# A nanobody at the surface of a bacterial cupin domain protein

Target, a bacterial cupin domain protein: MEETMNQELIEIKSCGEPGYHPLVYFGGWRVAFLNDTARFHLEQIREMQRHNTSDEVFLLIQGSCTLYVAAALESGIGEITAVELEPGRMYNVRKGVWHTHVTGPGAKIAIIEDADVSPDNSELISVDPRALYEAQNRENGGGAGNALPTQNGE

Starting nanobody: EVQLVESGGGLVQPGGSLRLSCAASGFDLSLYTMYWVRQAPGKGLEWVSEIGIRDGKTKYADSVEGRFTISRDNAKNTLYLQMNSLRPEDTAVYYCAKFDFKDYTRENRYGSRGQGTLVTVSS

Predicted starting complex, target first:
């Protein structure tokens, strides 16, 4: 028996397929799932991206995910910082910030972002995955003080 | 499974018109930015046109602006390219493409593509 849902009252979306899947759009925003796949493993990363018109929120649902972020400089890309996502926390990558994500097995992340994010308002920059590995090692080997820059400096 | 199937190409005289179609299956075309790209003999891929999400904005390469119109029919899950005032330099294999938001690279900016449909403009 097919499940009957009143689509006029509530829209229910899910997706278990690997990769990025936009699921819900409304007004100016969308919500997507980012599910682990081989392309999101550290050794496969060749680019970082930035969105020049909007922020992008990451929320870890299951598994593991590391965000890599760096400031956009006139000379290119700033120092890359590795951020290990924790369950129950929202991570908002600011407009114009270079970023990429590396997922572990079975990872699922919810992404909230502007509905019109596209190549027209986004950029890619080449990165050697070794730079991501080094950023992660700085966090682990340099102690807690090298983990993440904070916006407000608390 | 994601599939894109282009059709509507053929031989046409300069000044003529063609309408290309791209039937999509395995995904909801209205949730993605969609493109038309083309490859002339011996050349790389050239971006031709794009249409944003839902009834989003359209954009065109300078070389086709005013002659080509991109559109989609969400009920049929189909993308179109109306090509008017065709010129010999429009001869190419035309592909439709789905934007892969987090999966694209500089080498594969246009993500998934169909097999293409050949348009030949000659007298």
């Amino acid at each position: 028996m097919e499940e009957t849902m009143n689509q006029e009252l509530i829209e229910i979306k899910s997706c278990g397929e690997p990769g990025y899947h936009p699921l819900v759009y409304f007004g100016g925003w969308r919500v997507a799932f980012l599910n682990d796949t081989a392309r999101f493993h550290l050794e496969q990363i060749r680019e970082m991206q930035r969105h020049n018109t909007s922020d992008e929120v990451f929320l870890l649902i299951q598994g593991s995910c590391t965000l890599y972020v760096a400031a956009a400089l006139e000379s290119g890309i700033g120092e890359i910082t590795a951020v290990e996502l924790e369950p129950g926390r929202m991570y908002n990558v600011r407009k114009g910030v270079w970023h990429t994500h590396v997922t572990g097995p079975g990872a699922k992340i919810a992404i909230i972002e502007d509905a019109d994010v596209s190549p027209d308002n986004s950029e890619l920059i080449s990165v050697d995955p070794r730079a991501l590995y080094e950023a992660q090692n700085r966090e682990n080997g340099g102690g807690a003080g090298n983990a993440l820059p904070t916006q407000n400096g608390e | 499974e994601v599939q894109l199937v282009e059709s509507g190409g053929g031989l046409v005289q300069p000044g003529g018109s063609l309408r290309l179609s791209c039937a999509a299956s395995g995904f909801d075309l209205s949730l993605y930015t969609m493109y038309w790209v083309r490859q002339a003999p011996g050349k790389g891929l050239e971006w031709v046109s794009e249409i944003g999400i839902r009834d989003g904005k359209t954009k065109y390469a300078d070389s086709v602006e005013g002659r080509f119109t991109i559109s989609r029919d969400n009920a049929k899950n189909t993308l179109y390219l109306q090509m008017n005032s065709l010129r010999p330099e429009d001869t190419a294999v035309y592909y439709c493409a789905k934007f892969d938001f987090k999966d694209y690279t500089r080498e594969n900016r246009y993500g998934s593509r169909g097999q293409g449909t050949l348009v030949t403009v000659s007298s």

The site lay mostly on the target's strands, with contributions from loops. The nanobody's CDR1 and CDR2 met target P22 and Y25, while CDR3 reached target Y20, R39, E56 and the stretch from S118 to L124. Numbering runs sequentially along each chain and follows no antibody scheme.

All structures and outcomes here were computed, and none was measured. Each mutant was built on and compared with the current lead, initially the starting nanobody.

## The target's P119 and Y25 patches

The CDR3 mutant F99->I/Y104->D ranked far worse. Binder F99 had rested against target S118 and P119, and binder Y104 against target L124. The mutant could not be placed reliably, so its contacts were unknown. Removing both aromatic rings plausibly cost packing, but the two effects could not be separated.

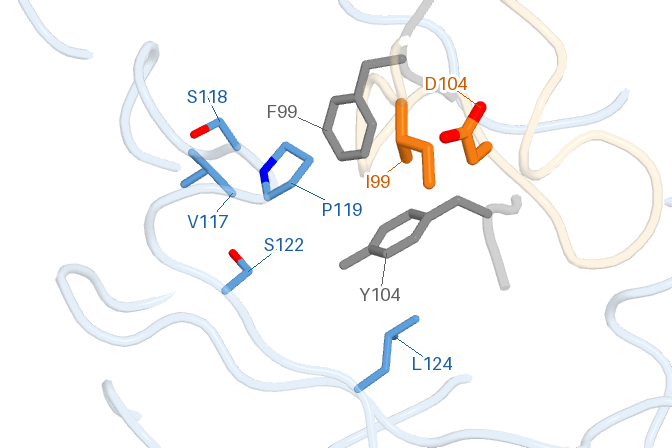
F99->I/Y104->D near target S118, P119 and L124, with old side chains gray, new ones orange and target residues blue. The close-ups each come from a single predicted structure, whose polar contacts are dashed; the discussion ignores those that don't recur across predictions.

With L31->M/I53->V, in CDR1 and CDR2, computed binding went up, and this mutant became the current lead. Binder M31 kept leucine's packing and backbone hydrogen bond with target Y25 and also reached P22 and L23. Binder V53 touched target Y25 as isoleucine had. The longer, flexible methionine may have followed the strand more closely, although neither mutation was tested alone.

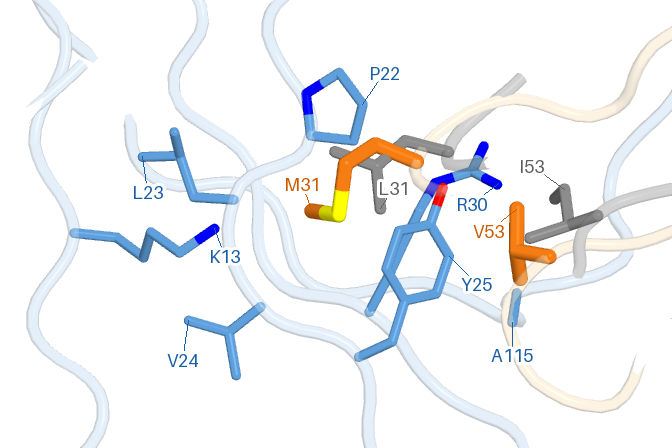
L31->M/I53->V beside target P22, L23 and Y25.

## CDR3 around target E56 and R39, and the flanking contacts

K102->F, in CDR3, gave a predicted loss. The lysine had lain against target Y20, L34 and H101, hydrogen-bonded to Q49 and H51, and formed a salt bridge with E56. No dependable pose emerged for the mutant. Phenylalanine offers nonpolar surface but cannot replace those polar bonds, a likely reason for the loss.

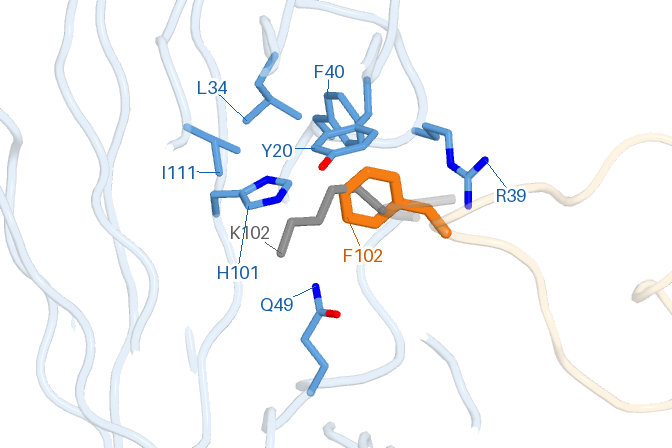
K102->F among target Y20, L34, Q49 and H101.

The CDR3 pair D103->S/Y110->D came out far behind in the prediction. Binder D103 had packed against target R39 and formed a salt bridge with it, whereas binder Y110 had no consistent partner. The mutant's placement was uncertain. Losing the charge opposite R39 was one plausible cost, but the new aspartate could also have contributed.

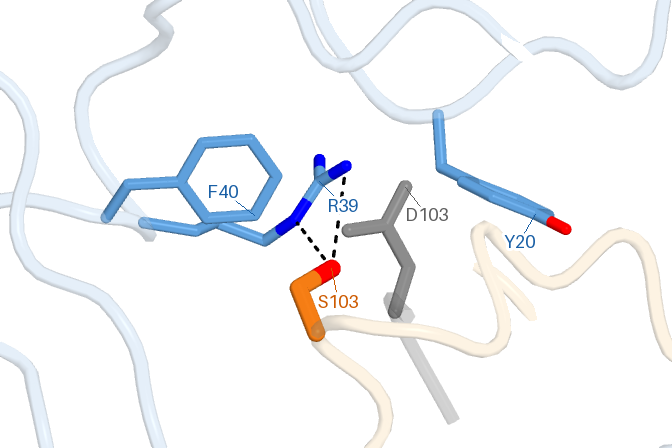
D103->S beside target Y20, R39 and F40.

M31->Y/R106->V, in CDR1 and CDR3, made the modelled interaction much weaker. Binder M31 had covered target P22, L23 and Y25, while binder R106 had leaned on target L124 and hydrogen-bonded to its backbone. Valine's side chain cannot make that bond, and tyrosine is bulkier and stiffer than methionine. Without a trustworthy pose, either remained a possible cause.

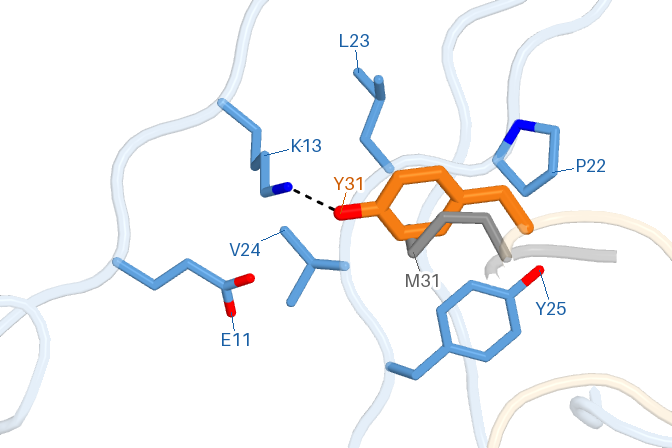
M31->Y near target P22, L23, V24 and Y25.

Computed binding went down with K102->Y. The model did not settle where the tyrosine sat. Unlike phenylalanine, it has a hydroxyl for hydrogen bonding, but it still lacks the positive charge that lysine had presented to target E56.

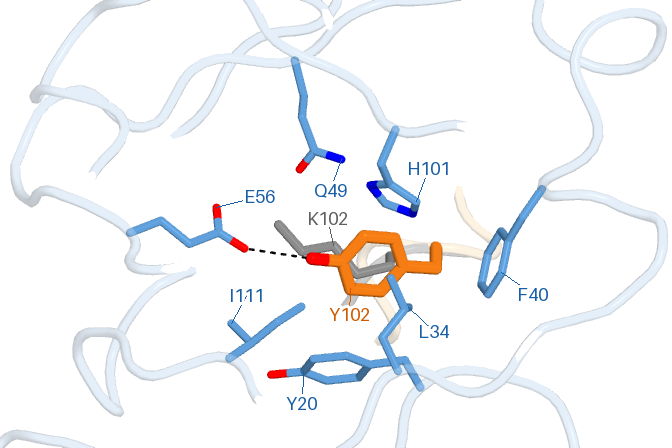
K102->Y among target Y20, Q49, E56 and H101.

V53->P/K102->Y, which added a CDR2 mutation, also ranked worse. Binder P53 stayed against target Y25. Binder Y102 packed among target Y20, L34, F40, Q49, H101 and I111, with a hydrogen bond to E56 and a backbone hydrogen bond to R39. Broader packing apparently did not repay the lost salt bridge. Binder R54 also came near target K13, a possible repulsion.

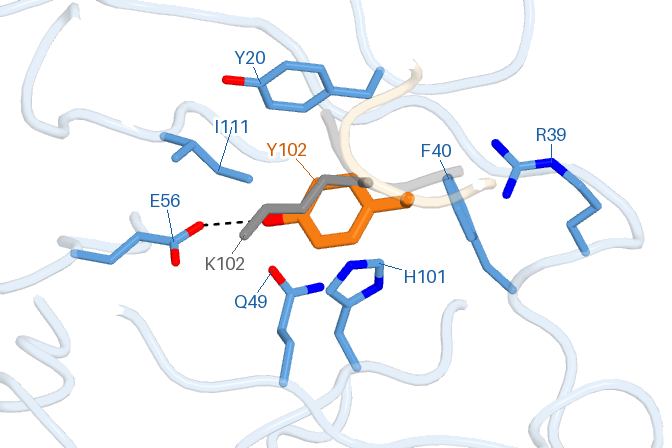
K102->Y with target R39, F40, E56 and I111.

## The target's Y20 and the loop around P119

F101->P, in CDR3, brought a predicted gain and was carried into the current lead. Phenylalanine had touched target Y20, P22 and R30. Proline retained Y20 and added a backbone hydrogen bond to target Q49. Binder M31, V53 and D100 gained packing against target V24, A115 and Y20, respectively, although M31 lost its backbone bond to target Y25. Proline restricts the backbone, so it may have held CDR3 in a shape suited to the site.

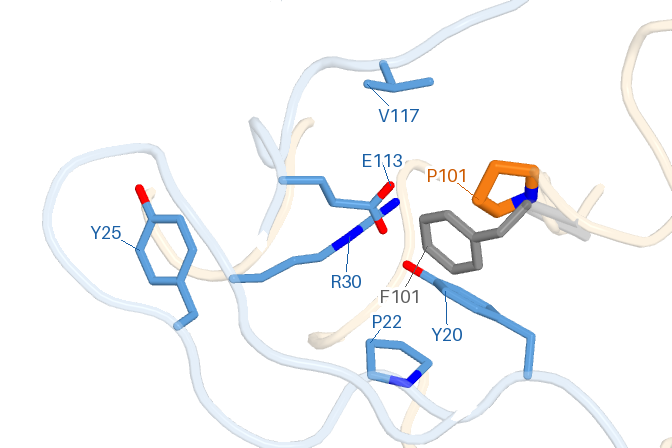
F101->P near target Y20, P22 and R30.

R109->Y, further along CDR3, left computed binding about unchanged. Tyrosine preserved the packing against target P119 but gave up arginine's hydrogen bond to that residue's backbone and its salt bridge with target D120. Among other shifts, binder Y104 picked up target P119 and S122, perhaps compensating. The current lead kept R109.

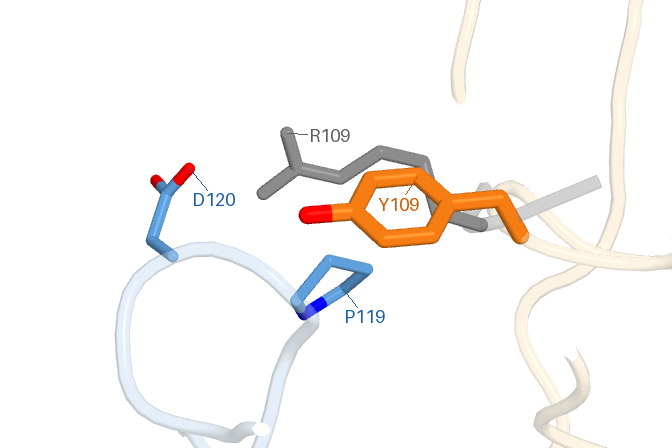
R109->Y beside target P119 and D120.

The modelled interaction got weaker with Y35->F/F99->Y, in CDR1 and CDR3. Binder Y35 had only grazed target S118 and P119, and F35 settled against P119. Binder Y99 covered target V117, S118 and P119 just as phenylalanine had. These local contacts did not explain the loss. The cost may have been indirect, since binder R109 lost its salt bridge with target D120 and binder Y110 left target P119.

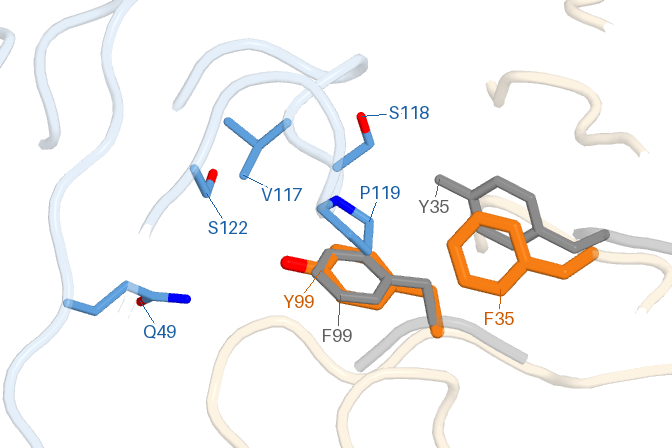
Y35->F/F99->Y near target V117, S118 and P119.

D100->E, in CDR3, came out behind in the prediction. Aspartate had rested on target Y20 and formed a salt bridge with R39, whereas glutamate held no lasting contact. Binder K102 gained a salt bridge with target E113 but lost its backbone bond to target R39. Since the charge was unchanged, the extra methylene probably spoiled the fit.

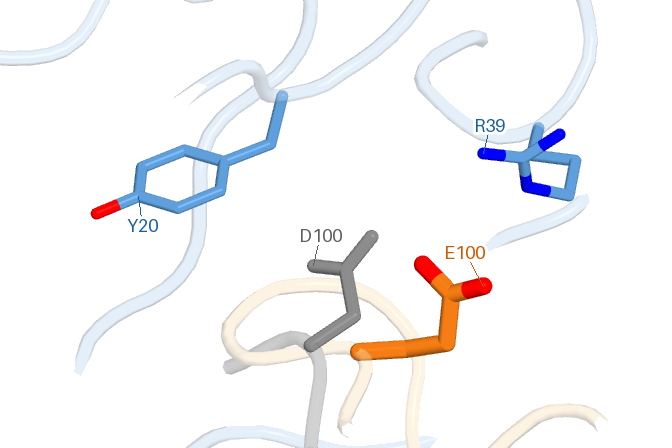
D100->E beside target Y20 and R39.

M31->F/K102->Y produced a predicted loss. Binder F31 packed against target Y25 and restored the backbone bond there, but lacked methionine's reach to target P22, L23 and V24. Binder Y102 kept lysine's packing, including target Y20, while replacing the salt bridge to target E56 with a hydrogen bond. This fitted a preference for charge at binder position 102, though F31 may have shared the cost.

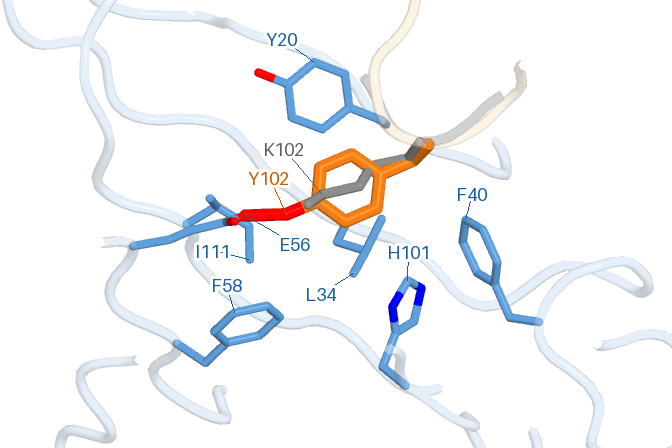
K102->Y among target Y20, L34, F40 and E56.

## CDR3 between target R39 and the L124 strand

Computed binding fell sharply with T105->S/R106->P. Binder T105 had merely brushed target E47 and L124, while binder R106 had lain against L124 and hydrogen-bonded to target S126. The mutant had no reliable pose. Proline removes both the long side chain and the backbone NH, and its rigidity may have been unsuitable here, but it was not tested apart from the serine.

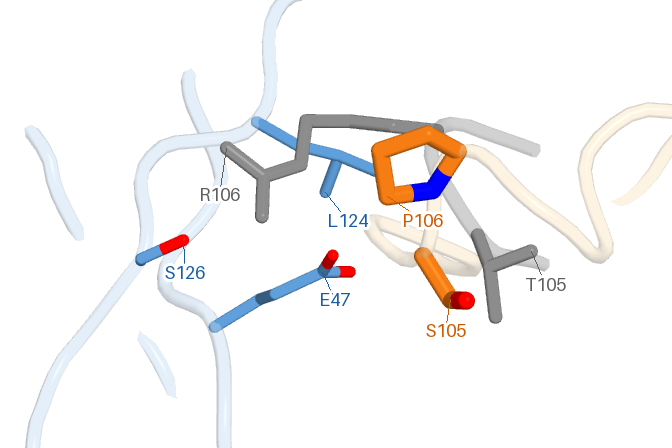
T105->S/R106->P laid onto the earlier design's pose, near target E47, L124 and S126.

D100->Y/Y104->H ranked far worse. It removed the aspartate that had paired with target R39 and put a smaller, more polar ring at the position that had met target L124. Either could have hurt, and the prediction was too uncertain to show new contacts.

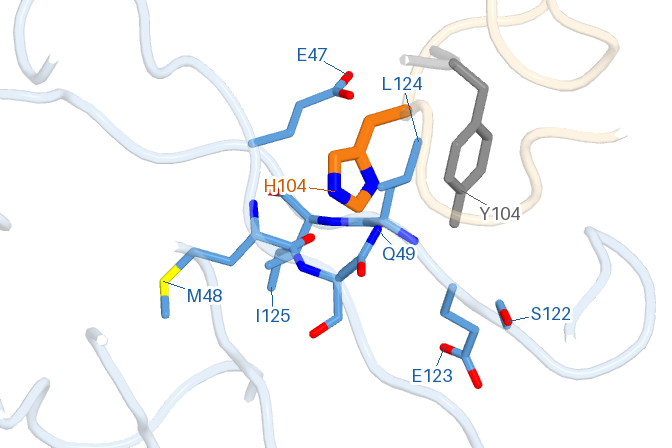
Y104->H laid onto the earlier design's pose, near target Q49, S122 and L124.

D103->E ranked about level with the current lead and was not kept. Glutamate preserved both the packing and the salt bridge with target R39, while some contacts shifted elsewhere. Binder position 103 thus tolerated the same lengthening that had been costly at 100, presumably because its acid could still reach the arginine.

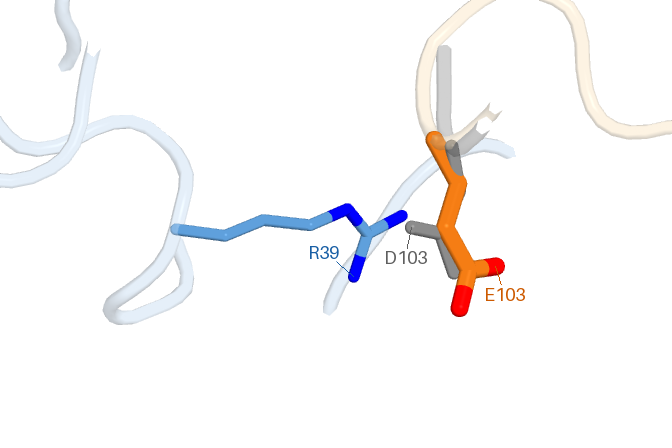
D103->E beside target R39.

Y32->F/Y104->L, in CDR1 and CDR3, gave a large predicted loss. Binder F32 still touched target P22, and binder L104 still touched target L124. Elsewhere, binder M31 regained its backbone bond to target Y25, but packing against target V24 and A115 disappeared, as did the bond from binder K102 to target Q49. The contacts did not account for so large a drop.

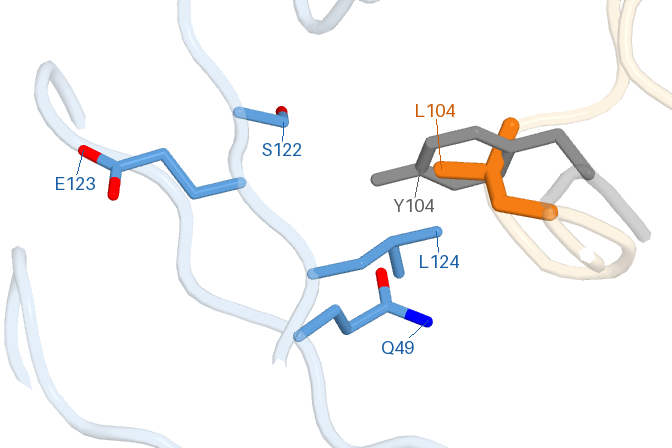
Y104->L near target Q49, S122, E123 and L124.

G52->K/Y104->W, in CDR2 and CDR3, came out ahead in the prediction and became the current lead. Binder position 52 had no persistent target contact before or after. Where tyrosine had packed against target L124, tryptophan spread across P119, S122, E123 and L124 and hydrogen-bonded to target Q49. Its larger ring and NH donor offered a likely explanation, although a contribution from binder K52 could not be excluded. The shifts elsewhere matched those of the preceding mutant, so they alone could not explain the opposite outcomes.

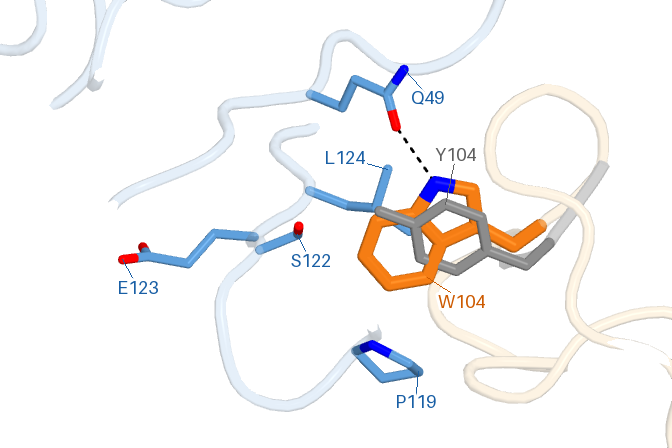
Y104->W among target Q49, P119, S122, E123 and L124.

## The interface as a whole

The best design overall carried L31->M/G52->K/I53->V/F101->P/Y104->W. It ranked far better than the start, and its interface was predicted with moderate confidence.

Final nanobody: EVQLVESGGGLVQPGGSLRLSCAASGFDLSMYTMYWVRQAPGKGLEWVSEIKVRDGKTKYADSVEGRFTISRDNAKNTLYLQMNSLRPEDTAVYYCAKFDPKDWTRENRYGSRGQGTLVTVSS

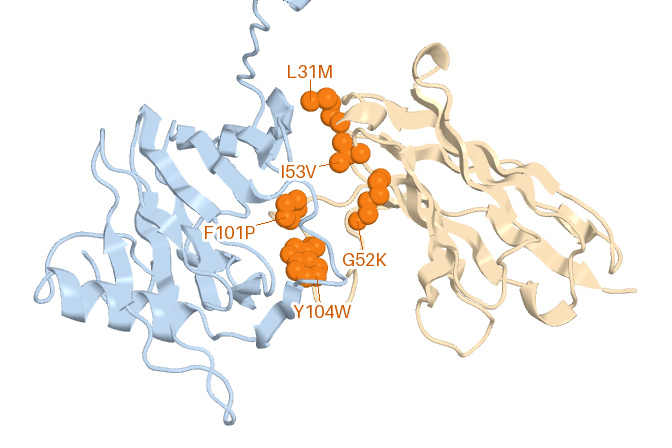
The final complex, with the target pale blue, the binder pale orange and side chains that differ from the start as orange spheres.

The predictions favored a binder whose CDR3 carried most of the interface. Lysine at binder 102 combined packing against target Y20, L34, F40 and H101 with a charge for E56. Acids at binder 100 and 103 faced target R39, with aspartate preferred at 100 and either acid accepted at 103. Proline suited binder 101. The best design also placed tryptophan at 104 and arginine at 106 along the target's L124 strand, and phenylalanine at 99 against its P119 loop. Flexible M31, small nonpolar V53 and R54 of the binder covered target Y25. The evidence for binder positions 31, 53, 99, 104 and 106 came only from paired mutations, and R54 was never varied.

The predictions argued most directly against phenylalanine or tyrosine at binder 102 and glutamate at 100. With less certainty about the individual cause, they also disfavored aromatics at 31, removing the acid at 103, side chains smaller than tyrosine at 104, and valine or proline at 106.